How do you hold on to a mostly helical surface where a tryptophan and a few aliphatic side chains lie among charged residues of both signs? A binder has to cover the nonpolar part without taking water away from charges it cannot pair. That is the problem at this site on a globin domain-containing protein from Rhodobacterales, and the candidate is a 78-residue minibinder.

Target sequence: MPVTHEQIALIRWSFDKLKPRIQPASTFFYEELFRLRPDLRPMFRTDDIAGQGMKFMTTLEAVLDYIETPQALAERIEELGQQHRRLGVTAEMFAPMEEALIETIRDGLDGDLGADVEAAWRAAYADLQAAMIDKGDIPEG

Starting binder: EPSLYVVSVNELVIIIAKDDIFFSFKDNKGKSQSIFLKVKRDEKKALERLKEIGEKYLSKGDYEEAKKKLEEVFKEIN

Predicted complex (target, then binder):
Amino acid sequence: MPVTHEQIALIRWSFDKLKPRIQPASTFFYEELFRLRPDLRPMFRTDDIAGQGMKFMTTLEAVLDYIETPQALAERIEELGQQHRRLGVTAEMFAPMEEALIETIRDGLDGDLGADVEAAWRAAYADLQAAMIDKGDIPEG
Amino acid sequence: EPSLYVVSVNELVIIIAKDDIFFSFKDNKGKSQSIFLKVKRDEKKALERLKEIGEKYLSKGDYEEAKKKLEEVFKEIN
């Protein structure tokens, strides 16, 4: 695993700062994703913003749990990957989702996203993405 | 000036930010623990002590002394 103890701590620290603001963070994430990729809007329910906030939080918690205990959470990552597959997500769509996530974290830190924190989240996302694509049989696109 | 100071020794990580301090460590049972402390701007002396502890003790592997110093700072800012 390329994610180090220092990187895990940076991710946990930034998540704890984001956690009290999870509903505005979720709104920001989907707005940024749809700004980057307007064609993805029909794939997500836009009439249930509160429900999307809970799914966003659950996904972030899964990322954190996975990077800390990947062996124990293999089935959870498989389920998450298959959920994305059922939505029609393809492997190429993870790139704009990554960028939307990074901008969401930057906004949640009042614009002060240091290079080390960004690198930590990108490393964790790469691990999660690879695991989800593999275990969820997500197509190339 | 950097927005974060990070001190990492083995499984102990201290993150010192403008308005908060974060400790990540393993307890004596090996379980991951963390402490998140909001720090007011007027408590710069506590932040300087935490940076000093990281540079002086943690970077050199003096974990028992660092632990004692961290407990002292934690009591002072609570």

All structures and binding outcomes here are computed predictions, and none has been checked by experiment. Each round changes the parent sequence, meaning the best design so far. At the outset that is the starting binder, which has no reliably predicted way of sitting on the target.

In round 1, the binder bearing p.Asn10Gly is predicted to outperform the parent sequence. Gly10 lies in a binder loop and makes no consistent contact with the target in this model, so direct interactions do not explain the gain. Glycine allows backbone angles that other residues find costly, which may help the loop settle. The substitution is carried forward.

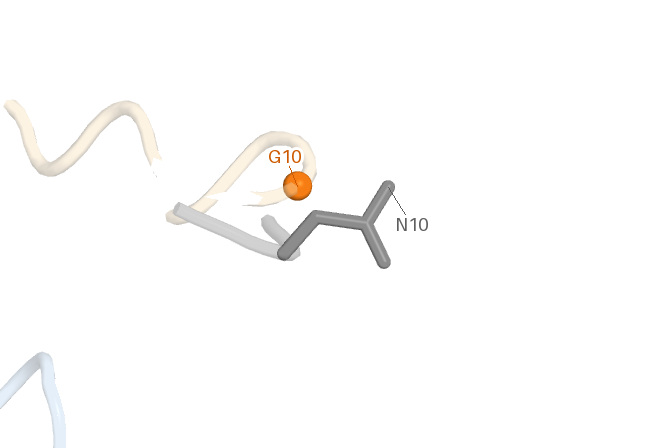
The p.Asn10Gly site, with the old side chain in gray and the new residue in orange; target residues would be blue, but none is near enough to draw. In every panel, a dashed line is a polar contact in that particular model; the discussion ignores those that don't recur across predictions.

In round 2, the p.Gly61Ala form is expected to grip the target more tightly. Position 61, in the binder's second helix, has no lasting target contact with either residue. Elsewhere, binder Ser8 loses a hydrogen bond to target Glu6, and binder Val13 and Ser24 ease away from target Glu6 and Ala9, respectively. Those losses hardly explain an improvement, but alanine favors a helix more than glycine does, so a steadier fold is a reasonable inference. Ala61 joins the parent sequence.

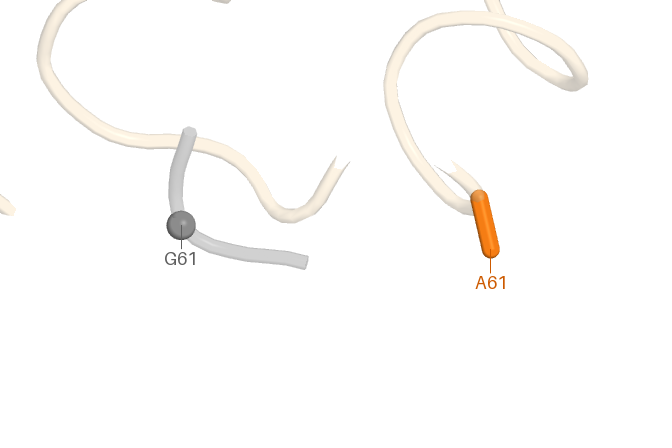
The p.Gly61Ala site, with the old binder overlaid on the new pose and no target residue in drawing range.

Round 3 evaluates p.Ile15Thr/p.Ser32Asp, and predicted binding is far weaker than for the parent sequence. Ile15, on the binder's second strand, rests against target Ala9, Leu10 and Trp13, while Ser32, on the fourth strand, grazes target Glu68. With both replaced, the binder can no longer be placed with confidence. Threonine puts a hydroxyl into a nonpolar patch, and aspartate brings a negative charge near a glutamate. Either could be responsible, and neither is kept.

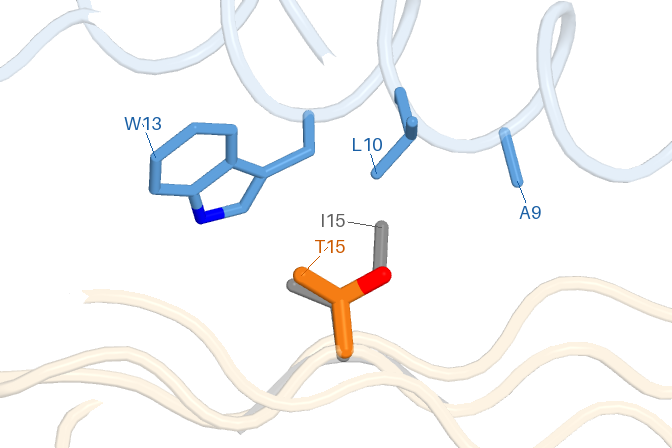
Binder p.Ile15Thr with target Ala9, Leu10 and Trp13.

For p.Ser8Arg in round 4, the computed call is weakened binding. Ser8, on the binder's first strand, lightly touches target His5 and Glu6. Arginine looks like a natural partner for that glutamate, yet it forms no stable contact at all. Its length may suit this close approach poorly, so serine stays.

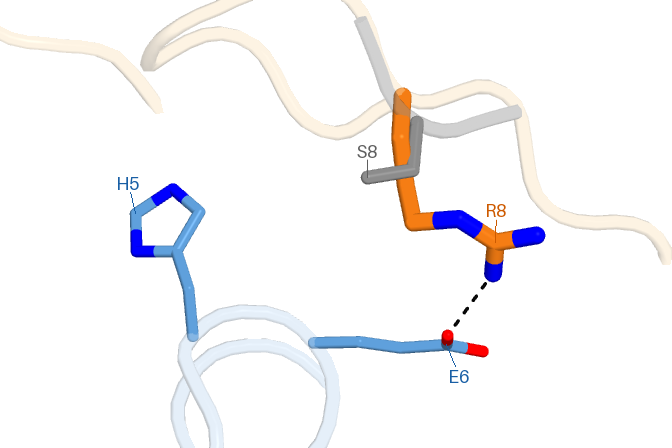
Binder p.Ser8Arg beside target His5 and Glu6.

In round 5, the binder bearing p.Phe36Lys is predicted to perform like the parent sequence. On the fourth strand, Phe36 lies against target Trp13, Asp16 and Lys17. Lysine gives up that packing and forms a salt bridge with Asp16. The charge pair may roughly repay the loss of the ring, but with no net advantage, lysine is not adopted.

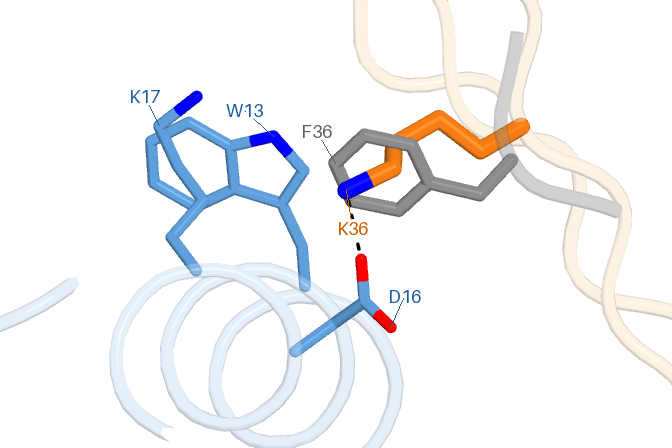
Binder p.Phe36Lys with target Trp13, Asp16 and Lys17.

The p.Gly10Ser form in round 6 is modelled as gripping about as tightly as the parent sequence. In the current parent, the Gly10 backbone hydrogen bonds to target His5. Serine loses that bond, while binder Val13 gains packing against target Glu6 and binder Ser32 gains a hydrogen bond to target Glu68. These shifts may offset one another. Glycine is retained, though it does not appear to be the only workable residue in this loop position.

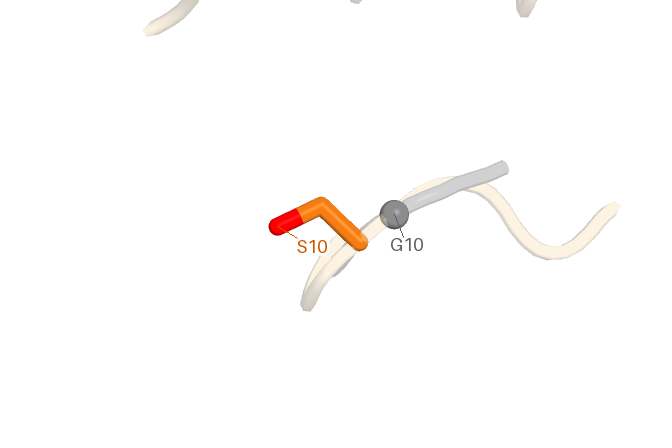
The p.Gly10Ser site, with no target residue close enough to show.

Round 7 evaluates p.Gln33Asn, which is predicted to bind about as strongly as the parent sequence. Neither amide engages the target steadily from this fourth-strand position, so removing a methylene plausibly matters little. Binder Val13 again picks up target Glu6, without evident benefit, and Gln33 remains.

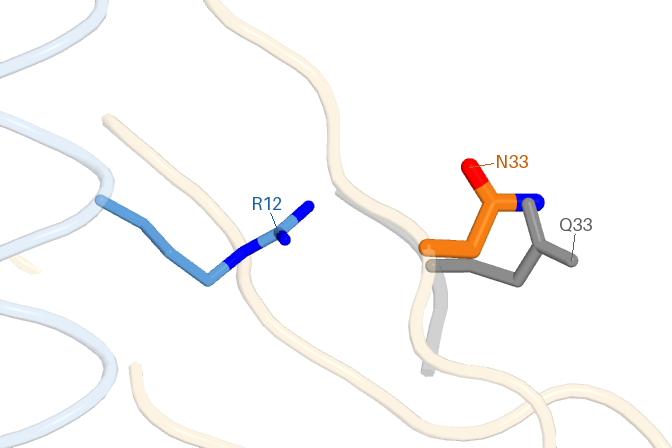
Binder p.Gln33Asn with target Arg12.

For p.Val6Tyr/p.Gly10Ser in round 8, the prediction is weakened binding. On the first strand, Tyr6 leans on target Glu6 as valine does, and Ser10 again lacks the backbone bond to target His5. Binder Ser8 and Val13 both gain packing against Glu6, and Ser8 also hydrogen bonds to it. Since p.Gly10Ser alone is about neutral, suspicion falls on the bulky tyrosine or on the combination, although the contacts show no clear cause. Both are dropped.

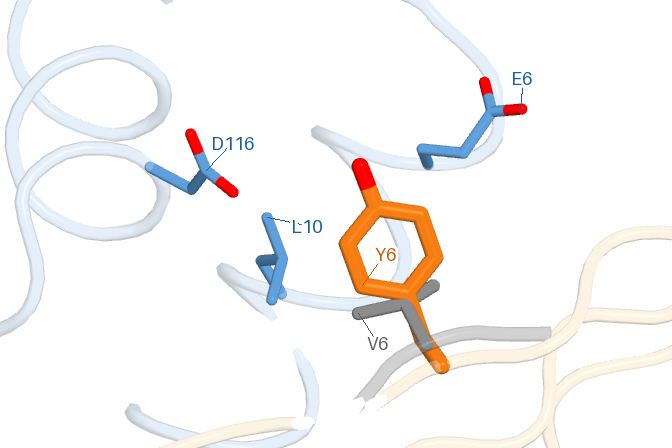
Binder p.Val6Tyr with target Glu6, Leu10 and Asp116.

In round 9, the binder bearing p.Ser32Lys is predicted to underperform the parent sequence. Serine only brushes target Glu68, and lysine only brushes target Ile8 and Glu68, with no salt bridge. A long, charged side chain may pay for lost freedom and hydration here while getting little back. Ser32 stays.

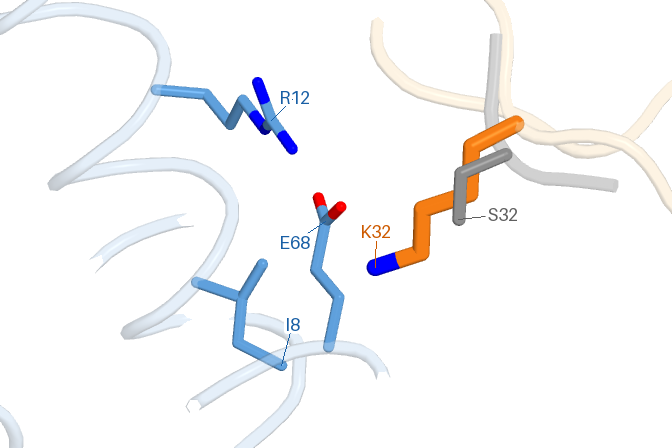
Binder p.Ser32Lys with target Ile8, Arg12 and Glu68.

The p.Pro2Lys form in round 10 is expected to hold the target about as tightly as the parent sequence. This loop position near the binder's amino terminus has no persistent target contact before or after. That fits its apparent indifference to trading a rigid ring for a flexible charge, and the substitution is left behind.

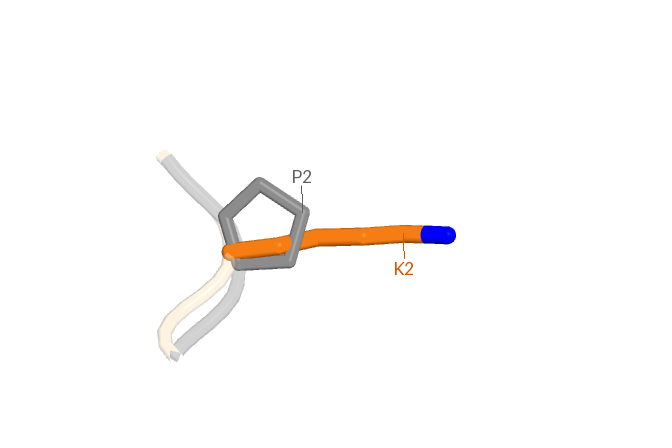
The p.Pro2Lys site, with no target residue near enough to appear.

Round 11 evaluates p.Ser34Tyr, and computed binding is about level with the parent sequence. Ser34, on the fourth strand, has no regular partner on the target, whereas tyrosine lies along target Arg12 and hydrogen bonds to target Glu68. Binder Val13 also gains packing against target Glu6. The contacts do not explain why this larger interface brings no advantage, and the tyrosine is not kept.

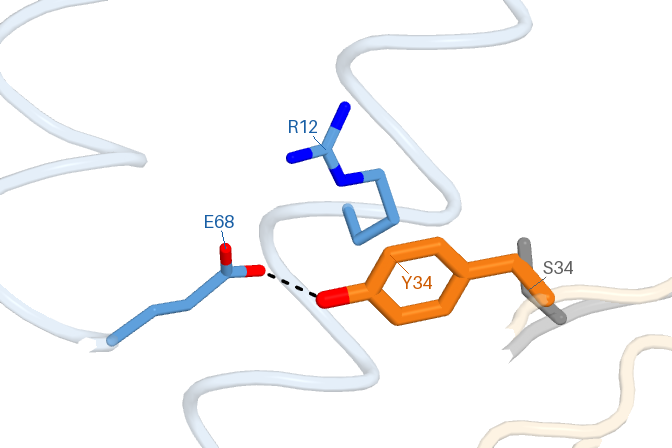
Binder p.Ser34Tyr with target Arg12 and Glu68.

For p.Val13Gly in round 12, the computed call is weakened binding. Val13, on the second strand, covers target Ala9, which glycine scarcely reaches. Binder Ser34 gains a hydrogen bond to target Asp16, but binder Lys38 comes close to the like charge of target Lys17. Lost nonpolar packing, a looser strand and charge repulsion could all contribute. Valine is retained.

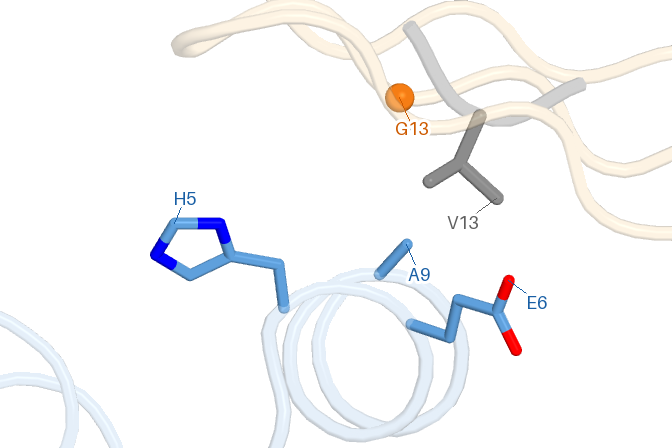
Binder p.Val13Gly with target His5, Glu6 and Ala9.

In round 13, the binder bearing p.Val6Ile is predicted to perform like the parent sequence. Isoleucine keeps the contact with target Glu6 and extends to target Leu10, while binder Ser8 settles against Glu6. This position seems to accept either beta-branched aliphatic residue, both of which suit a strand. The extra reach gives no clear gain, so Val6 stays.

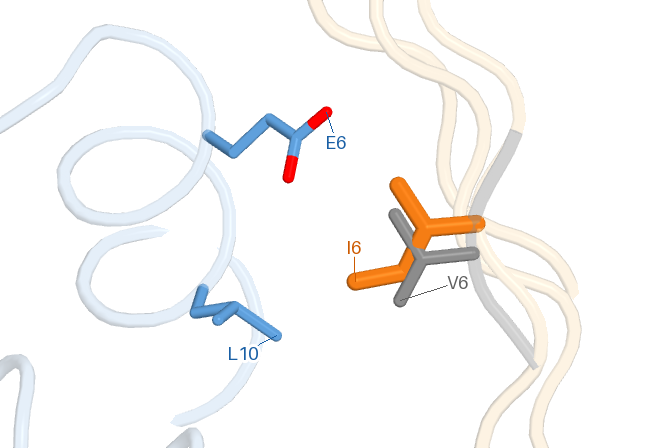
Binder p.Val6Ile beside target Glu6 and Leu10.

The p.Ser24Tyr/p.Phe36Met form in round 14 is predicted to grip the target more tightly. On the third strand, Ser24 just skims target Ala9. Tyr24 fits against target His5, Ile8, Ala9 and Arg12 and hydrogen bonds to target Glu68, a good use of a broad ring with a polar tip. Met36 keeps only glancing contact with target Trp13, Asp16 and Lys17, where phenylalanine packs more fully, and binder Ser8 regains its hydrogen bond to target Glu6. The new contacts center on the tyrosine, but neither substitution is tested alone, so the credit belongs to the pair. Both enter the parent sequence.

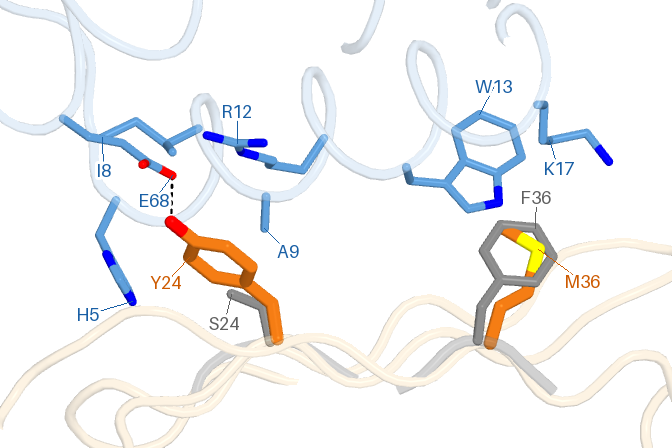
Binder p.Ser24Tyr/p.Phe36Met with target His5, Ile8, Ala9, Arg12, Trp13, Lys17 and Glu68.

Round 15 evaluates p.Ser32Gly, which is predicted to bind far more weakly than the new parent sequence. The faint contact with target Glu68 disappears, and binder Asp20 loses its hydrogen bond to target Trp13. So small a local contact seems unlikely to explain so large a drop. Glycine may loosen the fourth strand and disturb how the sheet meets the target. The substitution is rejected.

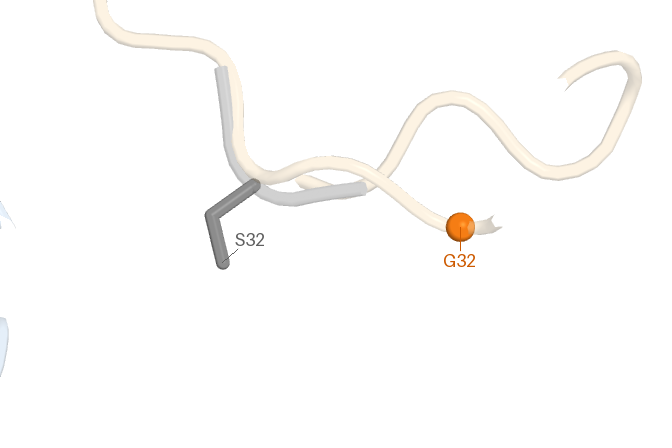
The p.Ser32Gly site, with the old binder superposed on the new pose and no target residue close enough to draw.

For p.Leu4Asn/p.Ser32Ile in round 16, the prediction is weakened binding. In the binder's opening loop, Asn4 still meets target Trp13, though an amide is a less hydrophobic partner for the indole than leucine. Ile32 loses serine's light touch on target Glu68. Binder Ser3 gains a hydrogen bond to target Asp112, while binder Ser8 loses its bond to target Glu6. The cost cannot be assigned to either substitution, and neither is carried forward.

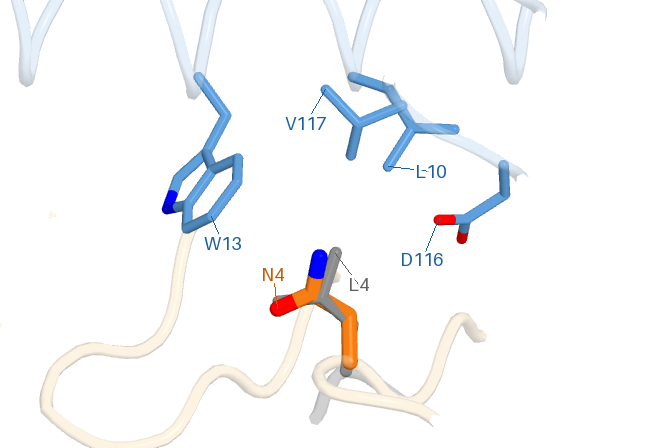
Binder p.Leu4Asn with target Leu10, Trp13, Asp116 and Val117.

In round 17, the binder bearing p.Ser8Asn is expected to perform like the parent sequence. Asparagine hydrogen bonds to target Glu6 just as serine does. Together with the arginine result on an earlier parent, this suggests that a short polar side chain suits the position. Serine remains.

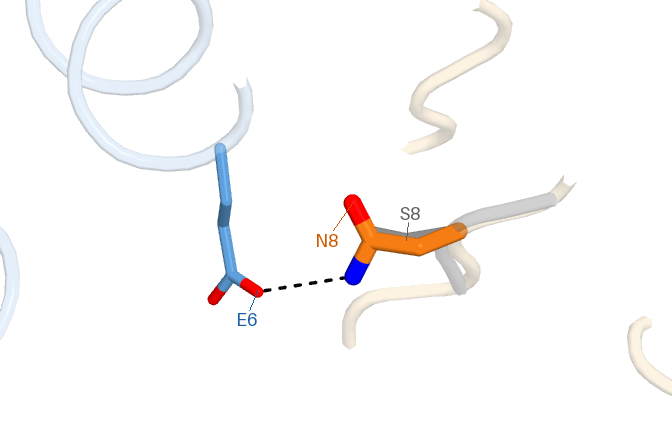
Binder p.Ser8Asn beside target Glu6.

The p.Leu4Trp/p.Met36Glu form in round 18 is modelled as gripping less tightly. Trp4 keeps leucine's contact with target Trp13, spreads over target Asp112, Leu113, Gly114, Asp116 and Val117, and hydrogen bonds to Asp116. Binder Ser3 also bonds to Asp112. Meanwhile, Glu36 grazes only target Lys17, losing methionine's light contacts with target Trp13 and Asp16, and binder Ile15 comes off target Ala9. The large ring may pull the binder from its central packing, or the glutamate may be repelled by Asp16. The two effects are not separated, and the pair is discarded.

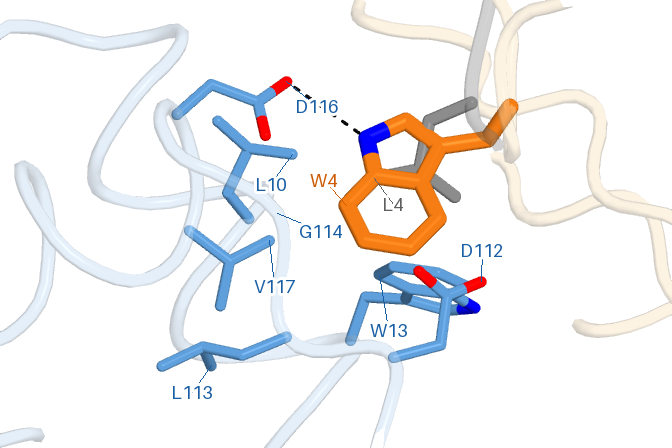
Binder p.Leu4Trp with target Leu10, Trp13, Asp112, Leu113, Gly114, Asp116 and Val117.

The best design overall is therefore the one from round 14, carrying p.Asn10Gly/p.Ser24Tyr/p.Phe36Met/p.Gly61Ala. It is predicted to bind far better than the starting binder, and its interface is modelled with confidence.

Final binder: EPSLYVVSVGELVIIIAKDDIFFYFKDNKGKSQSIMLKVKRDEKKALERLKEIGEKYLSKADYEEAKKKLEEVFKEIN

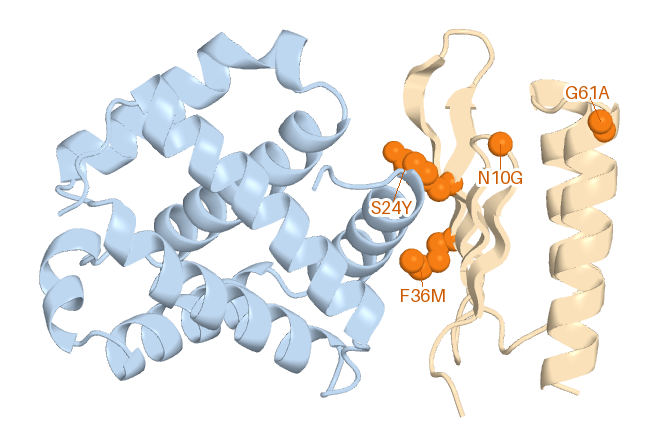
The whole final complex, with the target in pale blue, the binder in pale orange and side chains that differ from the start as orange spheres.

For this target, the predictions favor a sheet that lays nonpolar side chains across the helical patch of Ala9, Leu10 and Trp13. Binder Val13 and Ile15 cover its center, while binder Leu4, Ala17 and Phe22 surround the tryptophan, with Phe22 also reaching target Arg12. Binder Tyr24, favored together with Met36, extends the cover to target His5 and Ile8 and offers a hydroxyl to target Glu68. Polar partners line the rim: serine or asparagine at binder position 8 for target Glu6, the backbone of binder Glu11 for target His5, and binder Asp20 for target Trp13 and Lys17.

Within the binder, the predictions also favor valine or isoleucine at 6, glycine or serine at 10, alanine at 61 and serine at 32, where every replacement tried, alone or in a pair, fares worse. They argue against glycine at strand positions 13 and 32 and against long basic residues at 8 and 32, even with a target glutamate nearby. More tentatively, since these changes come in pairs, they disfavor a polar residue at 15, asparagine at 4, large aromatics at 4 or 6 and an acid at 36. Extra contacts at the edge often bring no predicted gain, so the central packing and the backbone that presents it come first.